# Shaping a nanobody against a YchJ-like NTF2-like domain

The target was a YchJ-like middle NTF2-like domain-containing protein, possibly just one domain of it.

Target sequence: MNCPCCSGKEYENCCELFHLNKELPKTTEELMRSRYAAFAMVLPEYLVDTTHSSTQKDNDFSDIEDWAKSNKWLKLEIVFAKANKVRFRAYYQDKQGEIYEHDELSTFVQENGKWFYVDGEFY

Starting nanobody (VHH, 120 residues): QVQLVESGGGMVQPGGSLRLSCAASGFTFSNYLMSWVRRAPGKGPEWVSTILMIFLSRDYADSVKGRFTISRDNAKNTLYLQMNSLKPEDTALYYCAKGKGDSKYDFDYWGQGTQVTVSS

Computed backbone of the complex, before any changes:
């Protein structure tokens, strides 16, 4: 099946490698795409595990799971990716049919060869 | 009928910590972005922080980044603000605010606020 991250690759050859811990994302863009795909595939543990410890404390796996299941994940657009920052737009639809655009400049940090999401600036 | 009720304010010395809570009812809490806004004496409202479910995304005003942590518990319909390393300039009435949709700049409901006072 096509990867939900909108890379144009098959899931098995794209974000599944990261979700199964066969590889680590090498760039912030790869991490960002893998986190979007984790939302679309309802993988809350991956989202928690790739969130930096400075912001990690409030994660509730069942809440993340319920919210991800209650939305239809439409599209991811990477606007740019540079060093430790990614600007992206994510599109999703709630159960009432309302479509949302989330536009964020995300900040990432790399520790011991692994990239983590820290926080973002919303537009 | 939407209700937002803030609590957890009080008096604390500089360098101290407080945890604010906001109890929400009358809407599907998990569907909306939630924010903290504060109003210092003699000043207008200042946005503090916003939290969304998408990507577990959180955004903070520069003045509080690294010291404050926004969180939510959707099972309890509760928004939180953990405030550490408090400074006198953090003294304000803190409001919980519900977004209209996915915009952090549009709010349709506010609570009554909870007072935070940071003084020696």
């Amino acid at each position: 099946m096509n990867c939900p991250c909108c890379s144009g690759k098959e899931y098995e050859n794209c974000c599944e490698l990261f979700h199964l811990n066969k590889e680590l994302p090498k760039t912030t863009e790869e991490l960002m795409r893998s986190r979007y795909a984790a939302f679309a595939m309802v993988l809350p543990e991956y989202l928690v595990d790739t969130t930096h410890s400075s912001t990690q404390k409030d994660n509730d796996f069942s809440d993340i799971e319920d919210w991800a299941k209650s939305n239809k994940w439409l599209k991811l657009e990477i606007v740019f990716a540079k060093a430790n920052k990614v600007r992206f737009r994510a599109y999703y639809q709630d159960k009432q049919g309302e479509i949302y655009e989330h536009d964020e400049l995300s900040t990432f940090v790399q520790e011991n060869g692994k990239w983590f999401y820290v926080d973002g600036e919303f537009y | 009928q939407v209700q937002l009720v803030e609590s957890g304010g009080g008096m604390v010395q500089p360098g101290g910590s407080l945890r604010l809570s906001c109890a929400a009812s009358g809407f599907t809490f998990s569907n909306y972005l939630m924010s903290w806004v504060r109003r210092a004496p003699g000043k207008g409202p200042e946005w503090v922080s916003t939290i969304l479910m998408i990507f577990l995304s959180r955004d903070y005003a520069d003045s509080v980044k690294g010291r404050f942590t926004i969180s939510r518990d959707n099972a309890k319909n509760t928004l939180y603000l953990q405030m550490n390393s408090l400074k006198p300039e953090d003294t304000a009435l803190y409001y919980c605010a519900k977004g209209k949709g996915d915009s952090k700049y549009d709010f349709d409901y506010w609570g009554q606020g909870t007072q935070v006072t940071v003084s020696s």

Numbering is sequential along each chain and follows no antibody scheme. The target's site combined aromatic residues in helices (Y36, F39, W67) and strands (W73, F88, Y92, Y100, Y117, F122) with acids such as D58, D63 and E104.

The nanobody engaged it mainly through CDR2, setting I54 and F55 among the aromatics, with L52 and S57 against target F122. All structures and binding outcomes here are predictions drawn from modelled interfaces, not measurements. Each variant was built on the running best, initially the starting design, and compared with it.

## S30→W, L52→N, D102→M

Following these replacements, the binder was predicted to bind more weakly. The original residues had met target W67, F122 and Y100, respectively. No reliable pose emerged, but polar asparagine may have been a poor partner for the target's F122 ring.

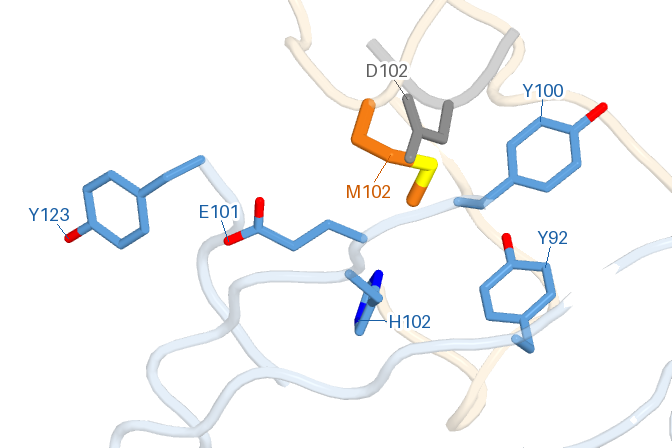
Binder D102→M near target Y92, Y100 and Y123, with the old side chain gray, the new one orange and target residues blue. Each close-up shows one of several predicted models, with close polar atoms joined by dashes; the description keeps to bonds found in a majority of the models.

## S30→M, I54→P, S57→H

There was reason to expect that this set made binding neither stronger nor weaker. In a shifted pose, binder M30 lay against target W67 and S70, while proline kept only W67 of isoleucine's four partners. Histidine hydrogen-bonded to the target's G120 backbone, where serine had bonded to E104. Gains and losses perhaps cancelled.

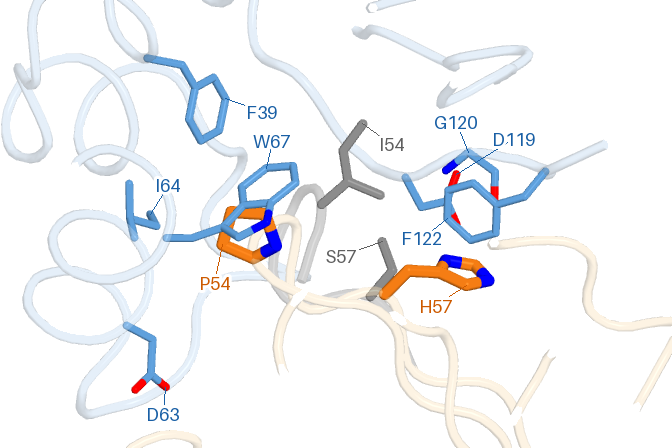
I54→P and S57→H near target W67, G120 and F122, with the old binder laid onto the new pose.

## I54→P, S57→T, R58→T

This variant was predicted to lose affinity. Binder R58 had linked to target T55 and G120, and S57 to target E104. The new arrangement was uncertain, so contacts could not identify the costly replacement.

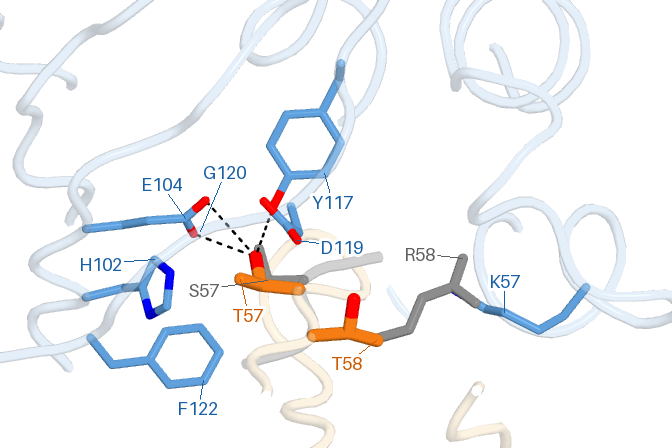
R58→T and S57→T near target E104, Y117 and G120.

## F55→L, R58→H, G101→W

In this variant, the binder's modelled hold was about unchanged. Leucine retained phenylalanine's contacts with target Y36 and F88, though not A90 or H102. Binder H58 kept target T55 and G120 and added Y117 through D119, while binder W101 newly reached target Y100. These additions brought no clear net benefit.

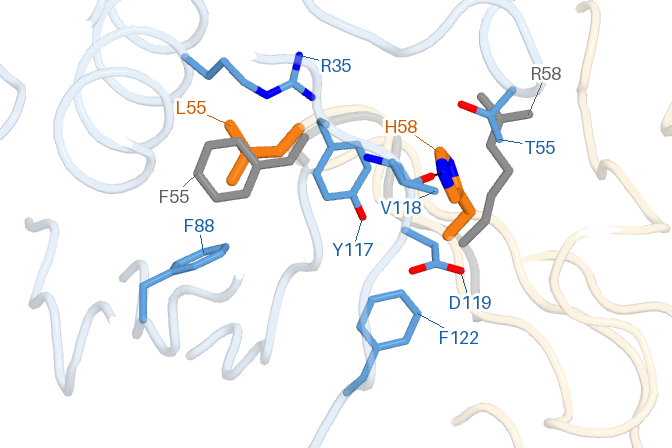
R58→H and F55→L near target T55, F88 and Y117.

## F55→N, L56→F, R58→G

This variant probably bound worse, according to the prediction, and could not be placed reliably. Binder F55 had occupied a largely hydrophobic pocket, with L56 against target I64. Putting a small amide in that pocket and removing arginine's side chain were both plausible costs.

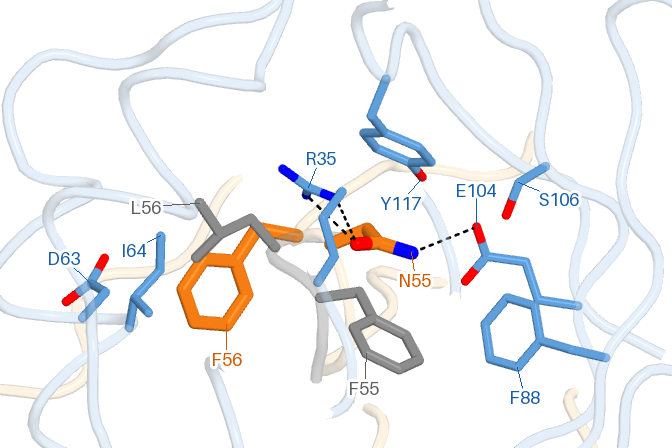
F55→N and L56→F near target R35, I64 and F88.

## N31→F, F55→L, R58→N

The computed outcome for engagement of the target was essentially no change. Binder F31 rested on target D66, W67 and S70, where asparagine had only grazed W67, and leucine stayed in the pocket. Binder N58 lost arginine's hydrogen bonds, possibly offsetting the added packing.

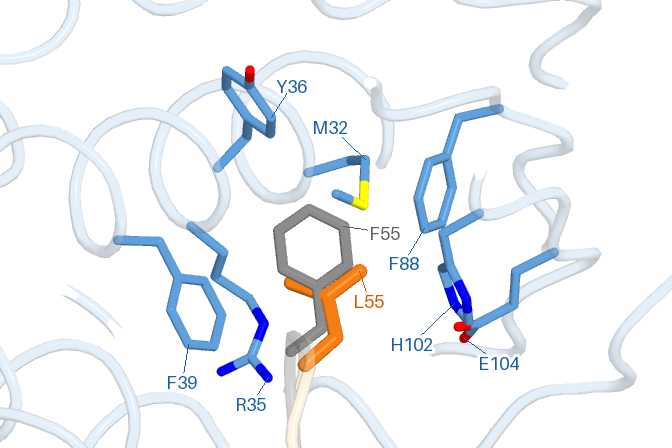
F55→L among target M32, F39 and F88.

## S30→T, L52→R, F55→W

Following these replacements, predicted binding was weaker, with no dependable pose. Arginine brought charge where leucine had met target F122, and tryptophan may have been too bulky for the pocket around target F88.

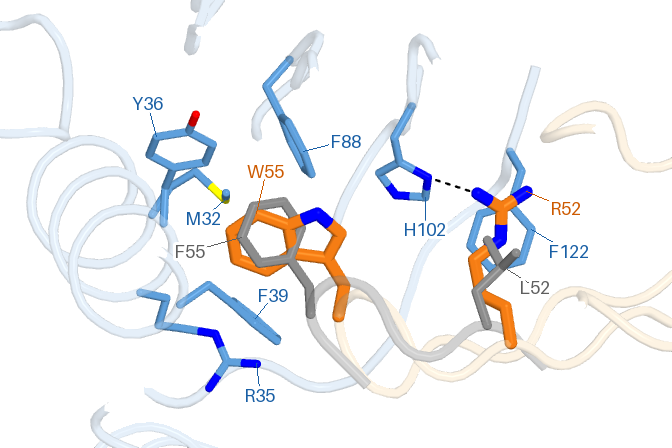
F55→W and L52→R near target Y36, F88 and F122.

## S30→I, L52→I, S57→T

There was reason to expect that this set made binding stronger. Binder I30 leaned on target D63 and W67, replacing a backbone hydrogen bond, and I52 stayed against target F122. Threonine kept serine's hydrogen bond to target E104, added one to Y117, and fitted against E104 and G120.

All three new side chains were beta-branched, which may have firmed up the packing while preserving the hydroxyl at 57. They were carried forward together as the running best.

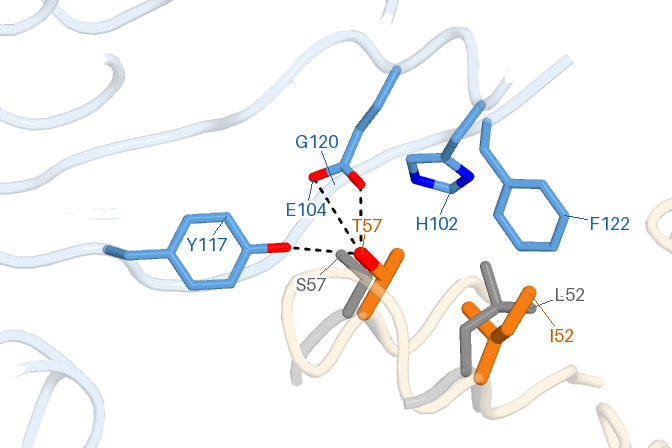
S57→T and L52→I near target E104, Y117 and F122.

## I54→P, R58→T, D102→Y

This variant was predicted to lose much of its affinity. In the running best, binder R58 formed a salt bridge with target D58, which neutral threonine could not reproduce. Without a trustworthy pose, that explanation remained tentative.

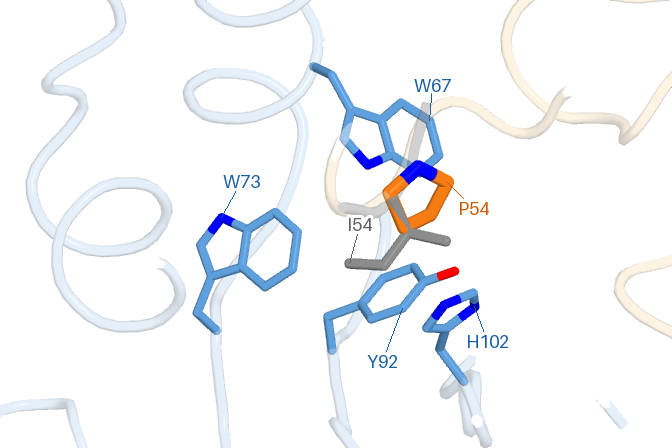
I54→P near target W67, W73, Y92 and H102.

## L33→Y, F55→L, R58→N

In this variant, the modelled hold was far weaker and the pose unresolved. The replacements at 55 and 58 had been tolerated earlier, in different company. Tyrosine may have crowded target F122, where binder L33 had rested, or the bridge to target D58 may now have mattered.

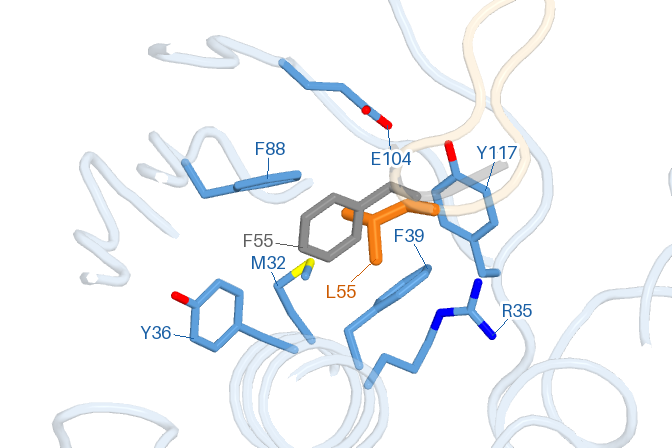
F55→L near target Y36, F39 and F88.

## I52→L, T57→H, R58→K

This variant probably bound far worse, by prediction, and found no convincing pose. Lysine preserved the positive charge, but histidine was unlikely to reproduce threonine's compact hydrogen bonding to target E104 and Y117.

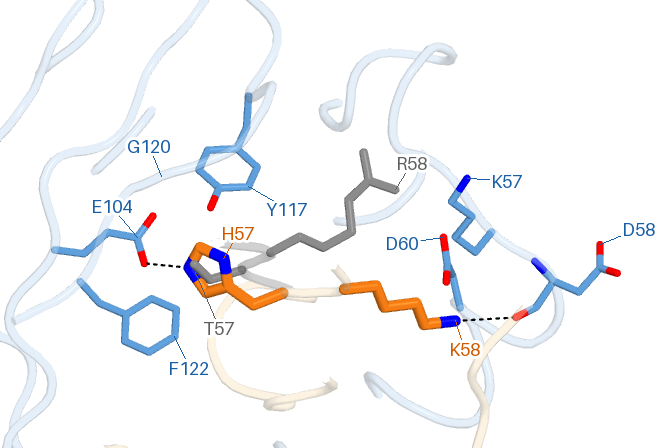
T57→H and R58→K near target D58, E104 and Y117.

## M53→Q, L56→H, K104→D

The computed outcome for engagement was a large loss. Binder M53 and L56 had covered target I64, and binder K104 had hydrogen-bonded to the target's F122 backbone. The new contacts were uncertain, but polar groups likely suited that hydrophobic patch poorly, and aspartate lacked lysine's donor group.

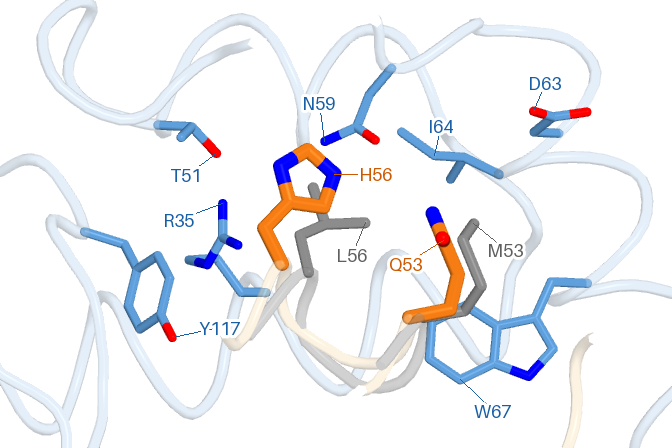
L56→H and M53→Q near target N59, I64 and W67.

## I52→V, D59→R, G101→K

Following these replacements, the binder was predicted to bind far more weakly. Valine still touched target F122. Arginine traded aspartate's bond to that residue's backbone for salt bridges with target D119 and E121, and lysine paired with target E98. However, binder T57 lost its bond to target E104, and binder I30 and L56 lost some packing. The new charge pairs apparently could not compensate.

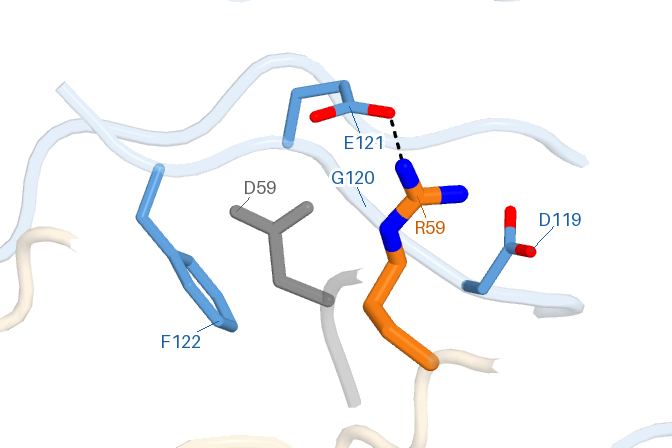
D59→R near target D119, E121 and F122.

## F55→E, T57→K, K104→F

There was reason to expect that this set made binding weaker. In a different pose, glutamate paired with target R35 and gave up phenylalanine's pocket contacts. Binder K57 bonded to the target's G120 backbone instead of E104 and Y117, and binder F104 met target Y123 instead of F122. A salt bridge seemed a poor substitute for aromatic burial.

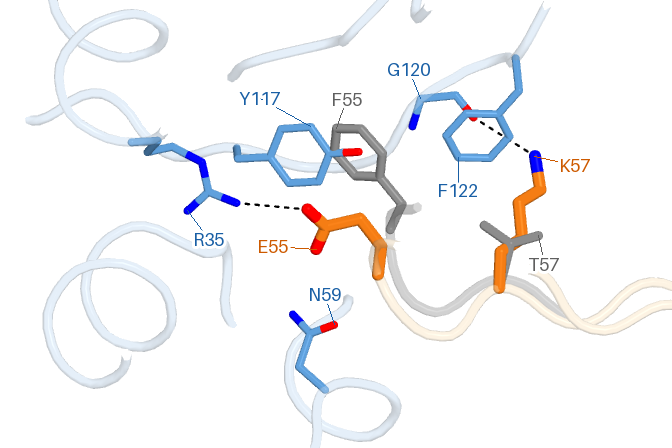
F55→E and T57→K near target R35, Y117 and G120, with the old binder laid onto the new pose.

## F29→I, I54→P, D102→Y

This variant was predicted to gain greatly in affinity. Proline touched only target W67, while binder F55 left target M32 and reached W73 and Y92, formerly partners of binder I54. Proline may have made room for the ring or stiffened the loop. Tyrosine offered target Y100 an aromatic partner in place of an acid, and binder position 29 made no steady contact before or after.

All three replacements entered the running best. I54→P and D102→Y had fared badly alongside R58→T, suggesting that keeping R58, adding I29, or both mattered.

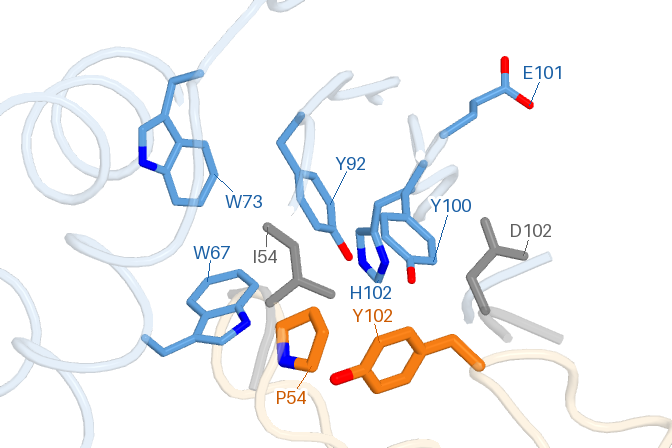
I54→P and D102→Y near target W67, W73, Y92 and Y100.

## I51→H, F55→H, Y102→F

In this variant, the predicted hold was far weaker, and no pose was dependable. Binder I51 had only brushed target D58, whereas binder F55 had been surrounded by rings. The more polar histidine may have suited that enclosure poorly.

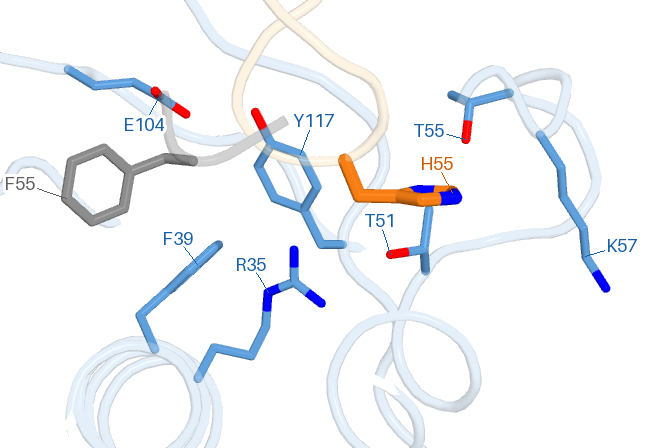
F55→H near target R35, F39 and Y117, with the variant laid onto the earlier design's pose.

## I30→S, I52→L, T57→S

This variant probably bound far worse, as modelled. Restoring these starting residues left the pose uncertain. The result supported the joint value of the branched trio, which had touched target D63 and F122 and hydrogen-bonded to target E104 and Y117.

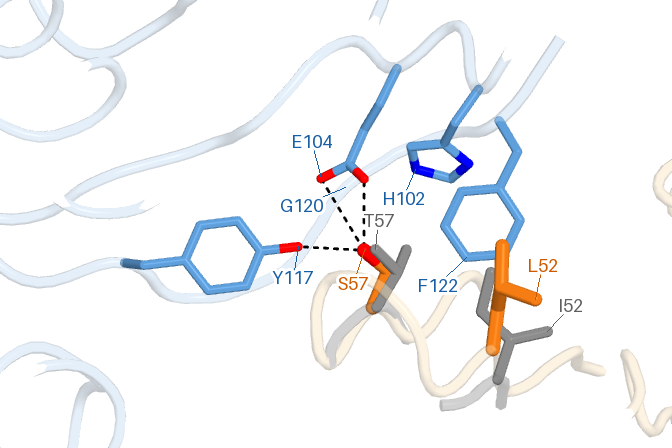
T57→S and I52→L near target E104, Y117 and F122.

## R58→Y, Y102→K, K104→M

The computed outcome for engagement was a large loss, with no reliable placement. The replacements removed the charge facing target D58, the ring against target Y100 and the amine near the target's F122 backbone. Any of these could have contributed.

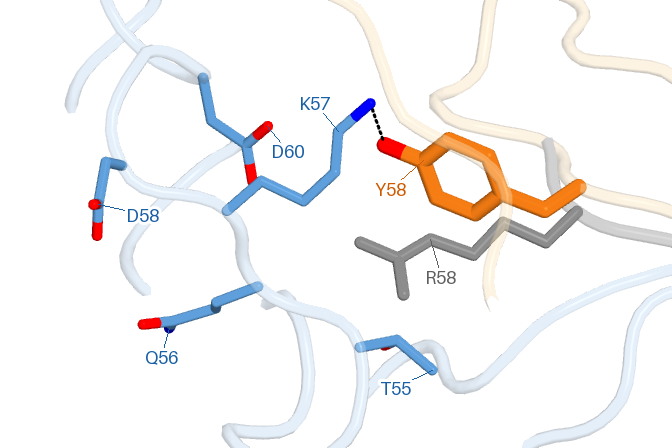
R58→Y near target T55, Q56 and D58.

## The resulting design

The overall best carried F29→I, S30→I, L52→I, I54→P, S57→T and D102→Y. It had a confidently modelled interface and was predicted to bind far better than the start.

Final sequence: QVQLVESGGGMVQPGGSLRLSCAASGFTIINYLMSWVRRAPGKGPEWVSTIIMPFLTRDYADSVKGRFTISRDNAKNTLYLQMNSLKPEDTALYYCAKGKGYSKYDFDYWGQGTQVTVSS

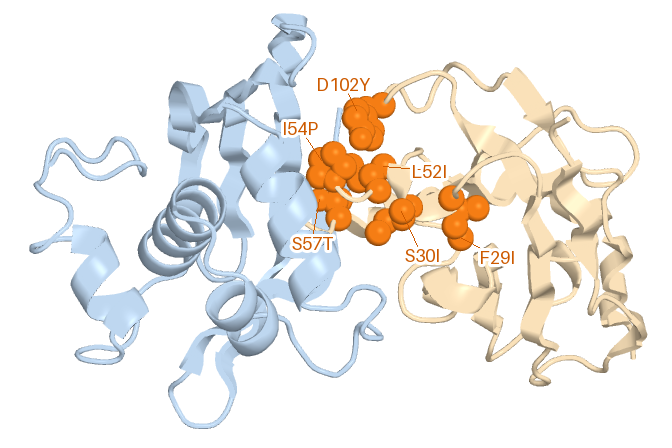
The whole final complex, with the target pale blue, the binder pale orange and side chains that differ from the start as orange spheres.

## What this target wants

The predictions favored an interface carried by CDR2. Binder F55 filled the aromatic pocket beside a compact P54, with hydrophobic M53 and L56 over target I64 and binder I52 against target F122. Binder T57 supplied a small hydroxyl-bearing side chain for target E104 and Y117, and binder R58 a long cation for target D58. Binder I30, Y102 and K104 added aliphatic packing, an aromatic contact and a hydrogen bond around this core.

Because replacements came in groups, each individual preference remained an inference. The predictions disfavored variants with polar or oversized residues at binder position 55, polar residues at 52, 53 or 56, or no lysine at 104. Once T57 and R58 had formed their polar network, they favored keeping it intact, even when new salt bridges were available elsewhere.